The target is thioredoxin, with the sequence: MSGKIVDITNDIFQEAVVKADVPVVVDFWASWCGPCRMVAPIMEELAEEFDGKIKVSKVNVDDQGELAAQFRIMSIPTVLIFKDGQIAEKIVGARAKGEFVELIEKHL

The starting nanobody, numbered sequentially along its chain, is: EVQLVESGGGLVQPGGSLRLSCAASGFTVGSVRMAWYRQAPGKGRELVAGISSDGSLRYADSVKGRFTISRDNAKNTLYLQMNSLRPEDTAVYYCAAYIQSPSGPDVEIHWGQGTLVTVSS

The predicted pose of the binder on its target:
């Protein structure tokens, strides 16, 4: 499975996201969230398309309330793009794949 | 305007019970997913119990069998019945509602201000 999407917990966030040597796309989601289901297949496509150039991960806000609060996630889906340990982009709501591609390419 | 007002917190001895209430306005309680979260001192905020619009329930393993989430659509109120309380249940408890944005492609998360529960041996 190329482009494996990592489930992020508070315990691994620093190593998996902040200290990553490539940009990290982080999808804040929940299983009951309808619009989140529209974003999930896009994240799979991005993980494959940008394999080796980015990492794609997800944070379940039911399980990781601390991370959701830390990043002031006020609605879902919200996708954050981290570059060099800092938030480079914040995308709120379901978007078309092309919008994500444009924003990712800015930080490669 | 969406508002969530928690009440019912307080100081209770181990083994005791409390019932938390979350009075909602600006939406119908039964039409959305609602949940209780808690944040203990020095810990992250964690899901305690959730109830979806269709009545589906979810509980954290640490509270199963002791806590019951429920709602009263006529009073537009969400409840958390907490039995057999333990010191580790000490936390600020927050009510949350997940409201589909009217025109947007997202689900908004609305929080109450929280109510403090202290379980002291």
């Amino acid at each position: 499975m190329s482009g494996k999407i990592v489930d992020i917990t508070n315990d691994i966030f620093q190593e998996a996201v902040v200290k990553a040597d490539v940009p990290v796309v982080v999808d804040f989601w929940a299983s009951w969230c309808g619009p989140c289901r529209m974003v999930a297949p896009i994240m799979e496509e991005l993980a494959e398309e940008f394999d080796g150039k980015i990492k794609v991960s997800k944070v379940n806000v039911d399980d990781q309330g601390e991370l959701a609060a830390q990043f002031r996630i006020m609605s879902i889906p919200t996708v954050l793009i981290f570059k060099d340990g800092q938030i480079a982009e914040k995308i709120v709501g379901a978007r078309a794949k092309g919008e994500f591609v444009e924003l990712i390419e800015k930080h490669l | 305007e969406v508002q969530l007002v928690e009440s019912g917190g307080g100081l209770v001895q181990p083994g005791g019970s409390l019932r938390l209430s979350c009075a909602a306005s600006g939406f119908t309680v039964g039409s959305v997913r609602m949940a209780w979260y808690r944040q203990a001192p020095g810990k992250g905020r964690e899901l305690v119990a959730g109830i979806s619009s269709d009545g589906s329930l979810r509980y954290a393993d640490s509270v199963k069998g002791r806590f019951t989430i429920s709602r009263d659509n006529a009073k537009n109120t969400l409840y958390l019945q907490m039995n057999s309380l333990r010191p580790e249940d000490t936390a600020v408890y927050y009510c949350a509602a997940y409201i589909q944005s009217p025109s947007g492609p997202d689900v908004e998360i609305h929080w109450g201000q929280g109510t403090l529960v202290t379980v002291s041996s």

All structures and outcomes described here are computational predictions, and none has been verified by experiment.

## Round 1: E108Y

The substitution E108Y replaces a glutamate in the binder's CDR3 loop that only grazes target Met74 and Ser75. Predicted affinity decreases relative to the starting design, which remains the reference. The variant cannot be placed reliably on the target, so its contacts offer no explanation.

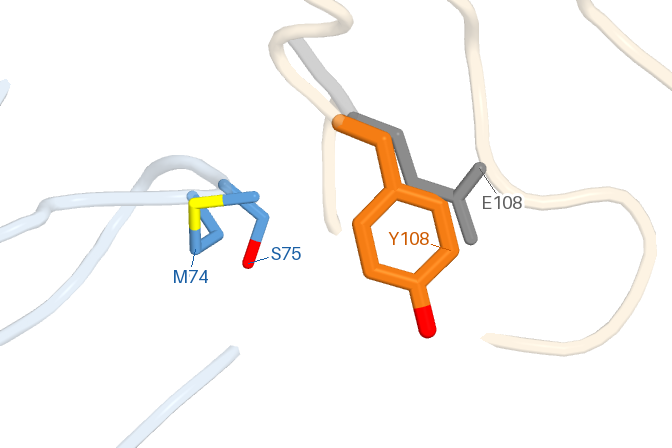
E108Y beside Met74 and Ser75, with the old side chain in gray, the new one in orange and target residues in blue. Throughout, dashed lines are the polar contacts of just the one model drawn; the text follows the consensus of the predictions, so the two can differ.

## Round 2: P105I

P105I changes a CDR3 proline that rests against target Gly93 and Ala94 and shares a backbone hydrogen bond with the latter. The computed comparison favors the variant, which becomes the reference. Ile105 keeps the bond and the Gly93 contact but adds none, so the benefit may come from releasing proline's constraint on the loop.

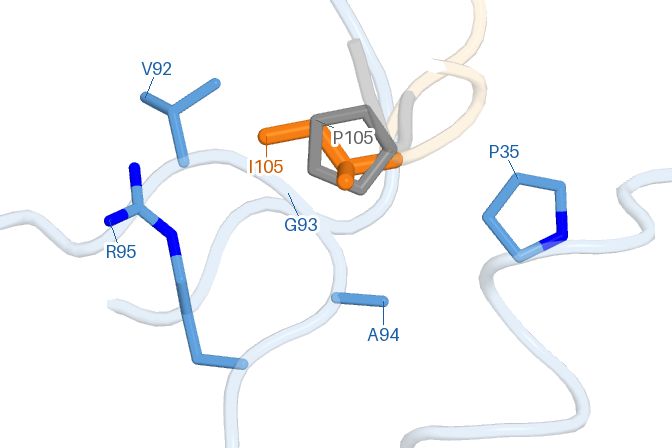
P105I beside target Gly93 and Ala94.

## Round 3: I105S

I105S exchanges the isoleucine lying against target Gly93 for a small polar residue. With serine in place, the modelled binder appears to match the reference, and isoleucine is retained. The Gly93 contact disappears while the bond to target Ala94 persists, suggesting that the backbone matters most here.

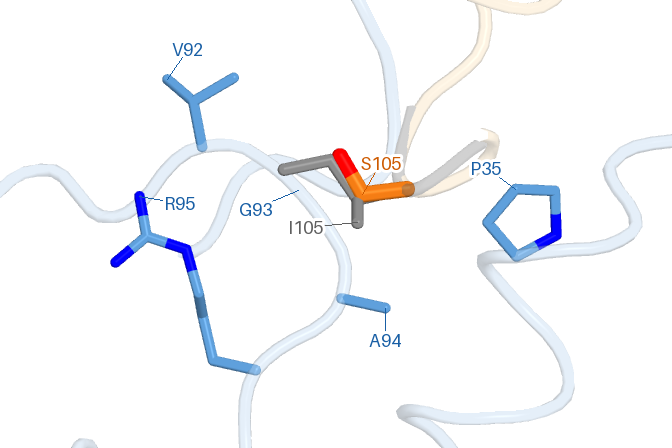
I105S near target Gly93 and Ala94.

## Round 4: V107W

V107W enlarges a CDR3 valine that contacts target Trp32 and Pro35 and forms a backbone hydrogen bond with Ile76. Per the model, this probably impairs recognition severely, and valine stays. Tryptophan has the same partners, so the contacts do not explain the loss, although its rigid double ring may be too bulky for the site.

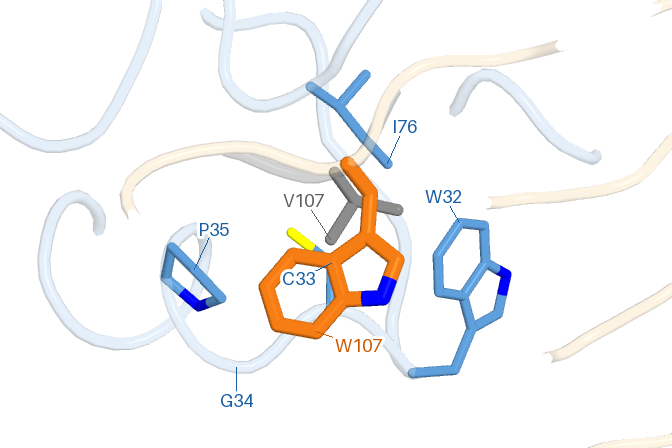
V107W among target Trp32, Pro35 and Ile76.

## Round 5: R33W

R33W replaces a CDR1 arginine that lies against target Trp32 and forms a salt bridge with Asp62. According to the prediction, the variant binds worse than the reference and is set aside. It still touches Trp32 but loses the bridge, as well as another between binder Arg58 and target Asp63. Aromatic contact apparently cannot replace charge pairing at this acidic patch.

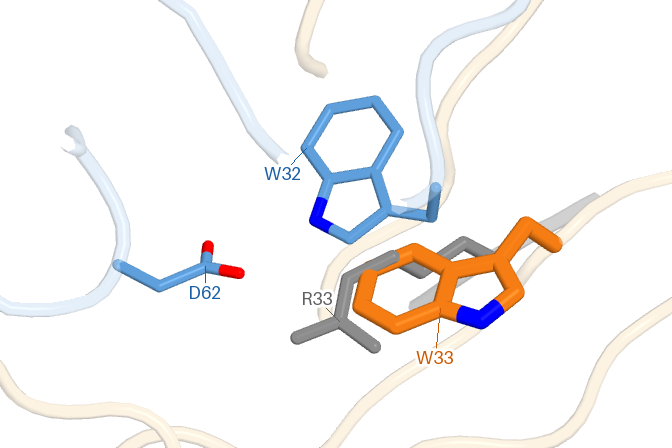
R33W with target Trp32 and Asp62.

## Round 6: D106E

D106E lengthens a CDR3 aspartate that touches and hydrogen-bonds to target Ser75. If tested, the variant is expected to come out level with the reference, which keeps aspartate. Glutamate preserves both interactions, so an extra methylene seems acceptable when the carboxylate remains.

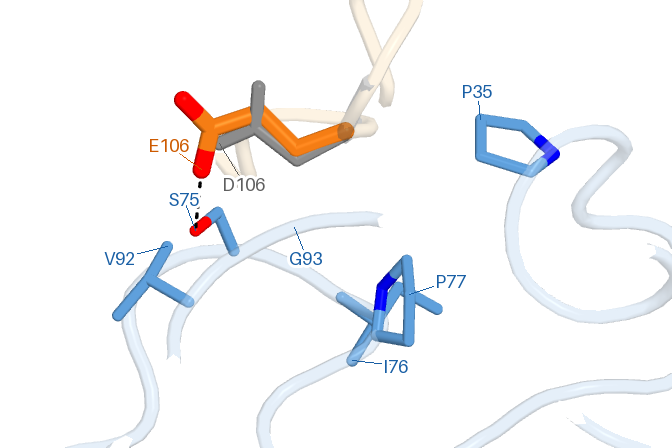
D106E near target Ser75 and Val92.

## Round 7: I105H

I105H puts an imidazole ring where the binder's isoleucine meets target Gly93. Predicted affinity is maintained, and the reference is unchanged. Like serine, histidine gives up that contact but holds the backbone bond to target Ala94, again implying a minor role for the side chain.

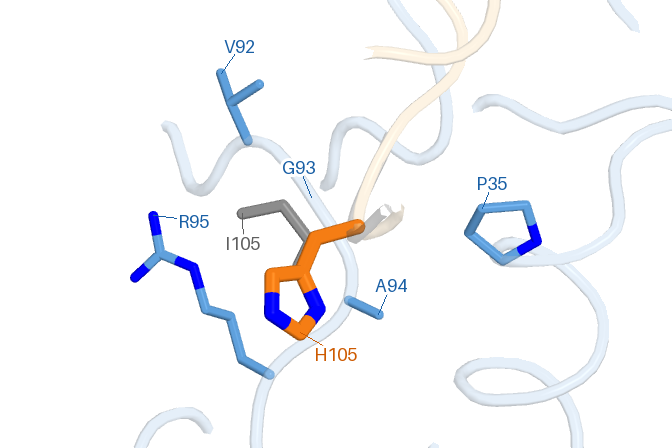
I105H beside target Gly93 and Ala94.

## Round 8: S52N

S52N alters a CDR2 serine that has no consistent contact with the target. The variant ranks above the reference in the prediction and is carried forward, together with Ile105. Asn52 just reaches target Trp32. Its slightly longer side chain may help fill a gap, though so light a contact is only a partial explanation.

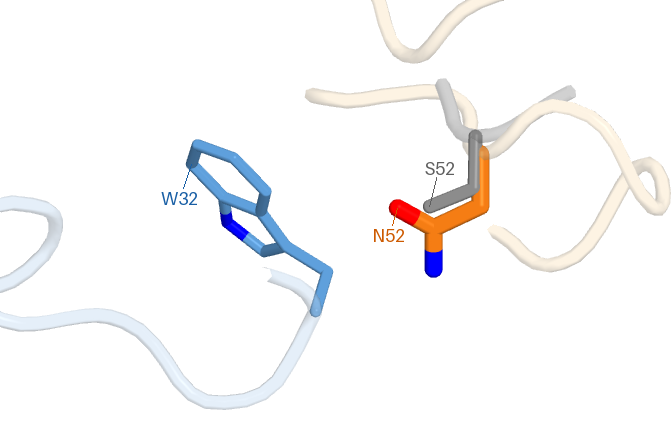
S52N next to target Trp32.

## Round 9: V107M

V107M introduces a flexible side chain where the binder's valine meets target Trp32 and Pro35. With methionine in place, the binder appears in the model to equal the reference, so valine is kept. Met107 retains Pro35 and the backbone bond to target Ile76 but trades Trp32 for Cys33, while binder Tyr37 loses its hydrogen bond to target Asp62. The gains and losses may cancel.

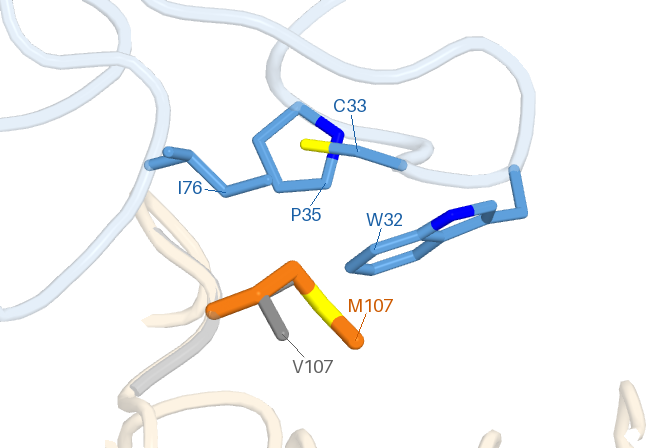
V107M among target Trp32, Cys33 and Pro35.

## Round 10: V107L

V107L adds one carbon to the same valine, beside target Trp32 and Pro35. Per the model, this probably enhances recognition, and the variant becomes the reference.

Leu107 touches target Trp32, Cys33 and Pro35 together and keeps the backbone bond to Ile76. Binder Asn52, Tyr98 and Ile105 also settle against target Trp32, Ile76 and Ala94, respectively, although binder Tyr37 again loses its bond to target Asp62. Leucine plausibly fills this hydrophobic site better than valine, without tryptophan's bulk or methionine's flexibility.

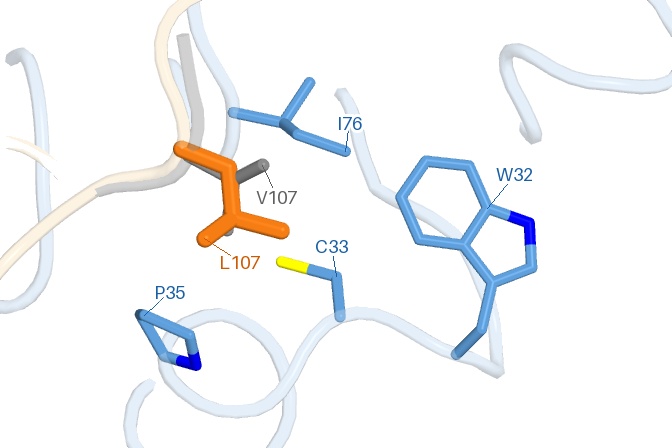
V107L among target Trp32, Cys33, Pro35 and Ile76.

## Round 11: Y98W

Y98W enlarges a CDR3 aromatic residue that now contacts target Trp32 and Ile76. According to the prediction, the variant binds about as well as the reference, which retains tyrosine. Trp98 additionally reaches target Val61 and Ser75. This may be offset elsewhere, since binder Arg45 loses its backbone bond to target Glu66, and binder Ile109 its contact with Ser75.

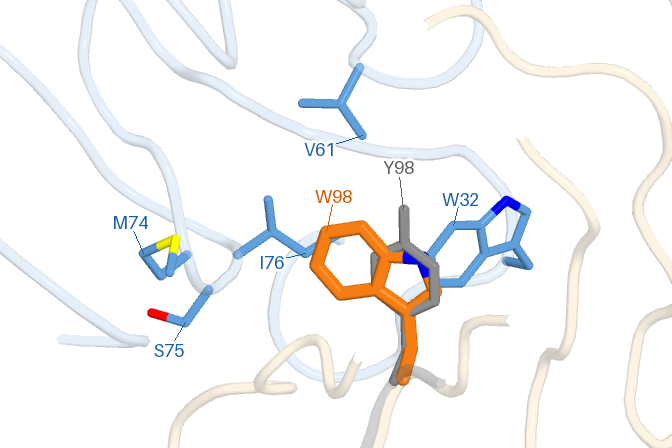
Y98W with target Trp32, Val61, Ser75 and Ile76.

## Round 12: R58N

R58N removes a CDR2 arginine that forms salt bridges with target Asp62 and Asp63. In a test, the variant would be expected to fall behind the reference, so arginine stays. Asn58 only brushes Asp62, and binder Asn52 no longer rests on target Trp32. A short, neutral amide probably lacks both the reach and the charge for the acidic pair.

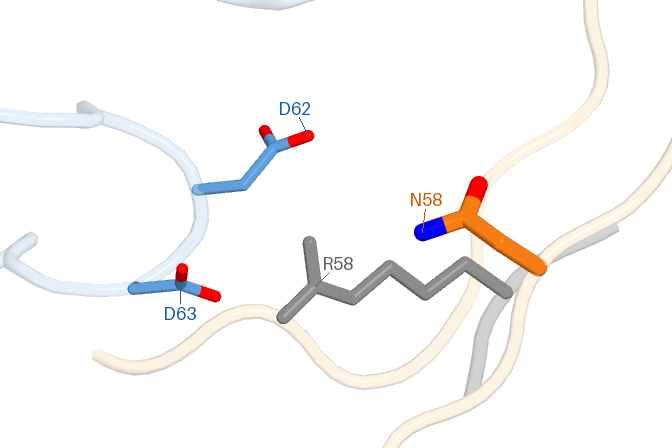
R58N opposite target Asp62 and Asp63.

## Round 13: Y98M

Y98M removes the binder ring that lies against target Trp32 and Ile76. Computed affinity decreases, and the reference stands. Met98 keeps only Trp32. Binder Tyr37 and Arg58 gain hydrogen bonds, but the binder loses its Arg33 salt bridge, its Arg45 backbone bond to target Glu66 and its Asn52 contact. Since tryptophan is tolerated, an aromatic ring here may brace the wider interface.

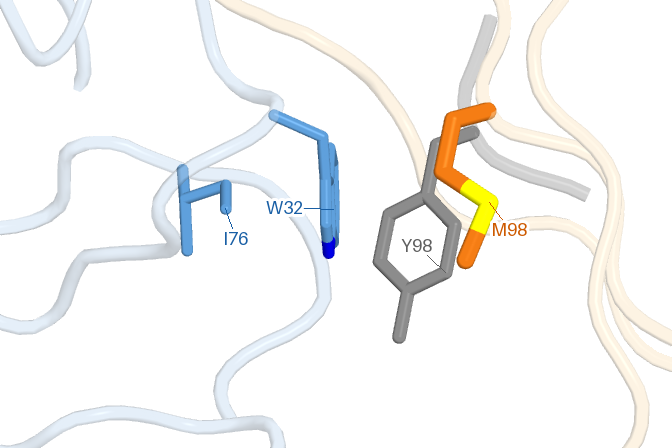
Y98M near target Trp32 and Ile76.

## Round 14: N52K

N52K places a long, positive side chain where the binder's asparagine rests on target Trp32. Against the reference, the predicted result is far worse, and the substitution is dropped. Lys52 still meets Trp32, but binder Tyr98 loses target Ile76. Lysine may crowd the site or bury a charge without a partner.

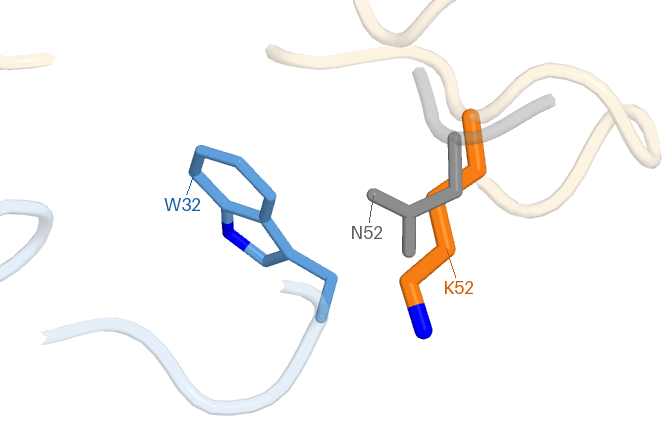
N52K beside target Trp32.

## Round 15: N52F

N52F swaps the same asparagine, next to target Trp32, for an aromatic residue. With phenylalanine in place, the modelled binder appears to underperform the reference by a wide margin, so asparagine remains. The Trp32 contact survives, binder Tyr37 regains its bond to target Asp62, and binder Asp106 loses target Val92. These shifts hardly explain the decline, but together with lysine the result suggests a limit on size.

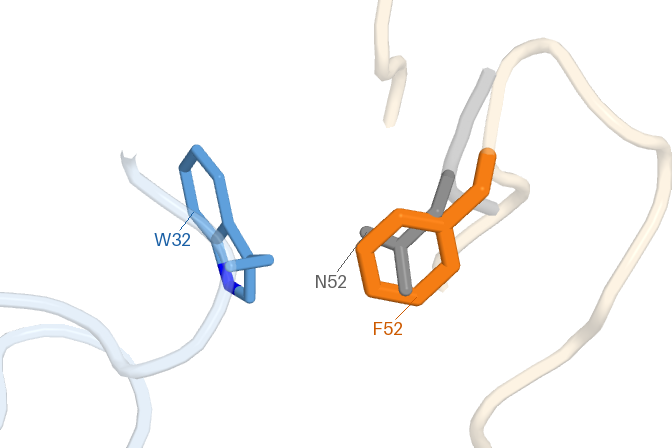
N52F beside target Trp32.

## Round 16: D106I

D106I replaces the binder aspartate that hydrogen-bonds to target Ser75 and touches both it and Val92. The model indicates that recognition is probably greatly impaired, and the reference is kept. Ile106 contacts both residues and target Gly93 but cannot make the hydrogen bond. Binder Asn52, Tyr98 and Ile105 each lose a contact, though Tyr37 recovers its bond. Given that glutamate is tolerated, a polar partner for Ser75 seems more valuable than added hydrophobic surface.

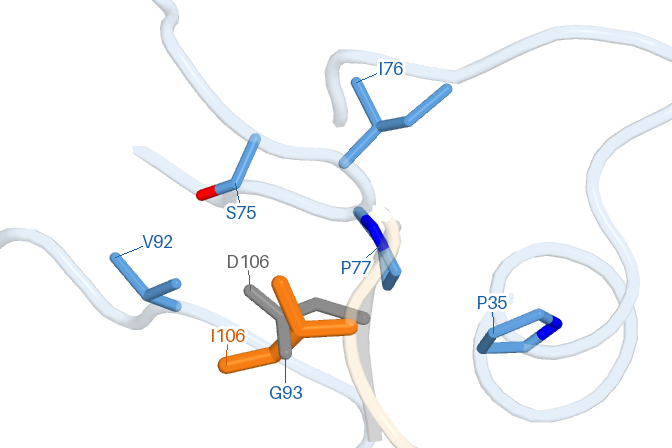
D106I with target Ser75, Val92 and Gly93.

## Round 17: I105Y

I105Y changes the binder isoleucine that now touches target Gly93 and Ala94. The variant is predicted to bind much like the reference and is not adopted. Tyr105 keeps the contact and backbone bond with Ala94 but not the Gly93 contact, and binder Asp106 loses target Val92. This again fits a position that acts mainly through its backbone.

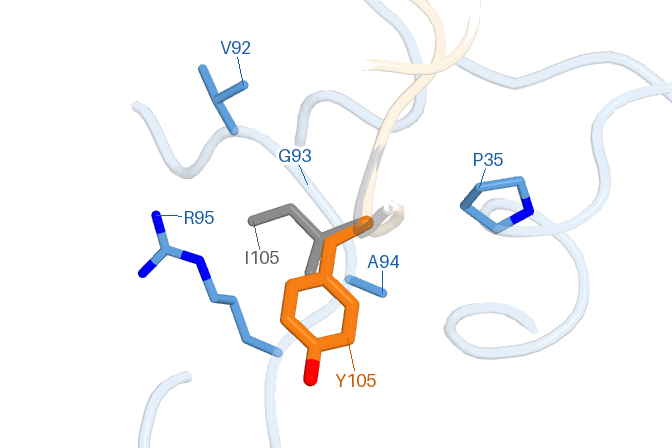
I105Y near target Val92, Gly93 and Ala94.

## The resulting design and the target's preferences

The best design, from round 10, combines P105I, S52N and V107L and is predicted to bind far better than the starting nanobody.

Its sequence is: EVQLVESGGGLVQPGGSLRLSCAASGFTVGSVRMAWYRQAPGKGRELVAGINSDGSLRYADSVKGRFTISRDNAKNTLYLQMNSLRPEDTAVYYCAAYIQSPSGIDLEIHWGQGTLVTVSS

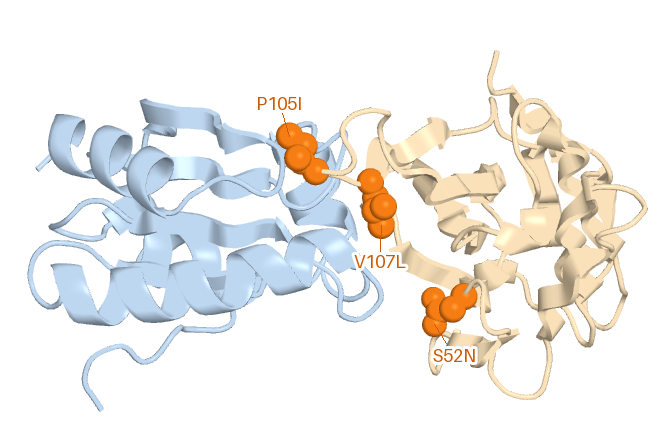
The final complex, with the target in pale blue, the binder in pale orange and the side chains changed from the start as orange spheres.

The predictions favor a binder whose CDR3 backbone hydrogen-bonds to target Ala94, Ile76 and Met74 through positions 105, 107 and 109, respectively. Position 105 accepts varied side chains, with proline the least favored of those tried. Position 106 prefers an acidic residue that can bond to target Ser75, and hydrophobic isoleucine is best avoided there.

Around target Trp32, fit appears to count for more than bulk. The predictions favor leucine at binder position 107, an aromatic ring at 98 and a compact asparagine at 52. They disfavor methionine at 98 and, more strongly, tryptophan at 107 and lysine or phenylalanine at 52. Opposite target Asp62 and Asp63, they favor keeping the long, positive side chains of binder Arg33 and Arg58, whose neutral replacements forfeit salt bridges and lower the predicted affinity.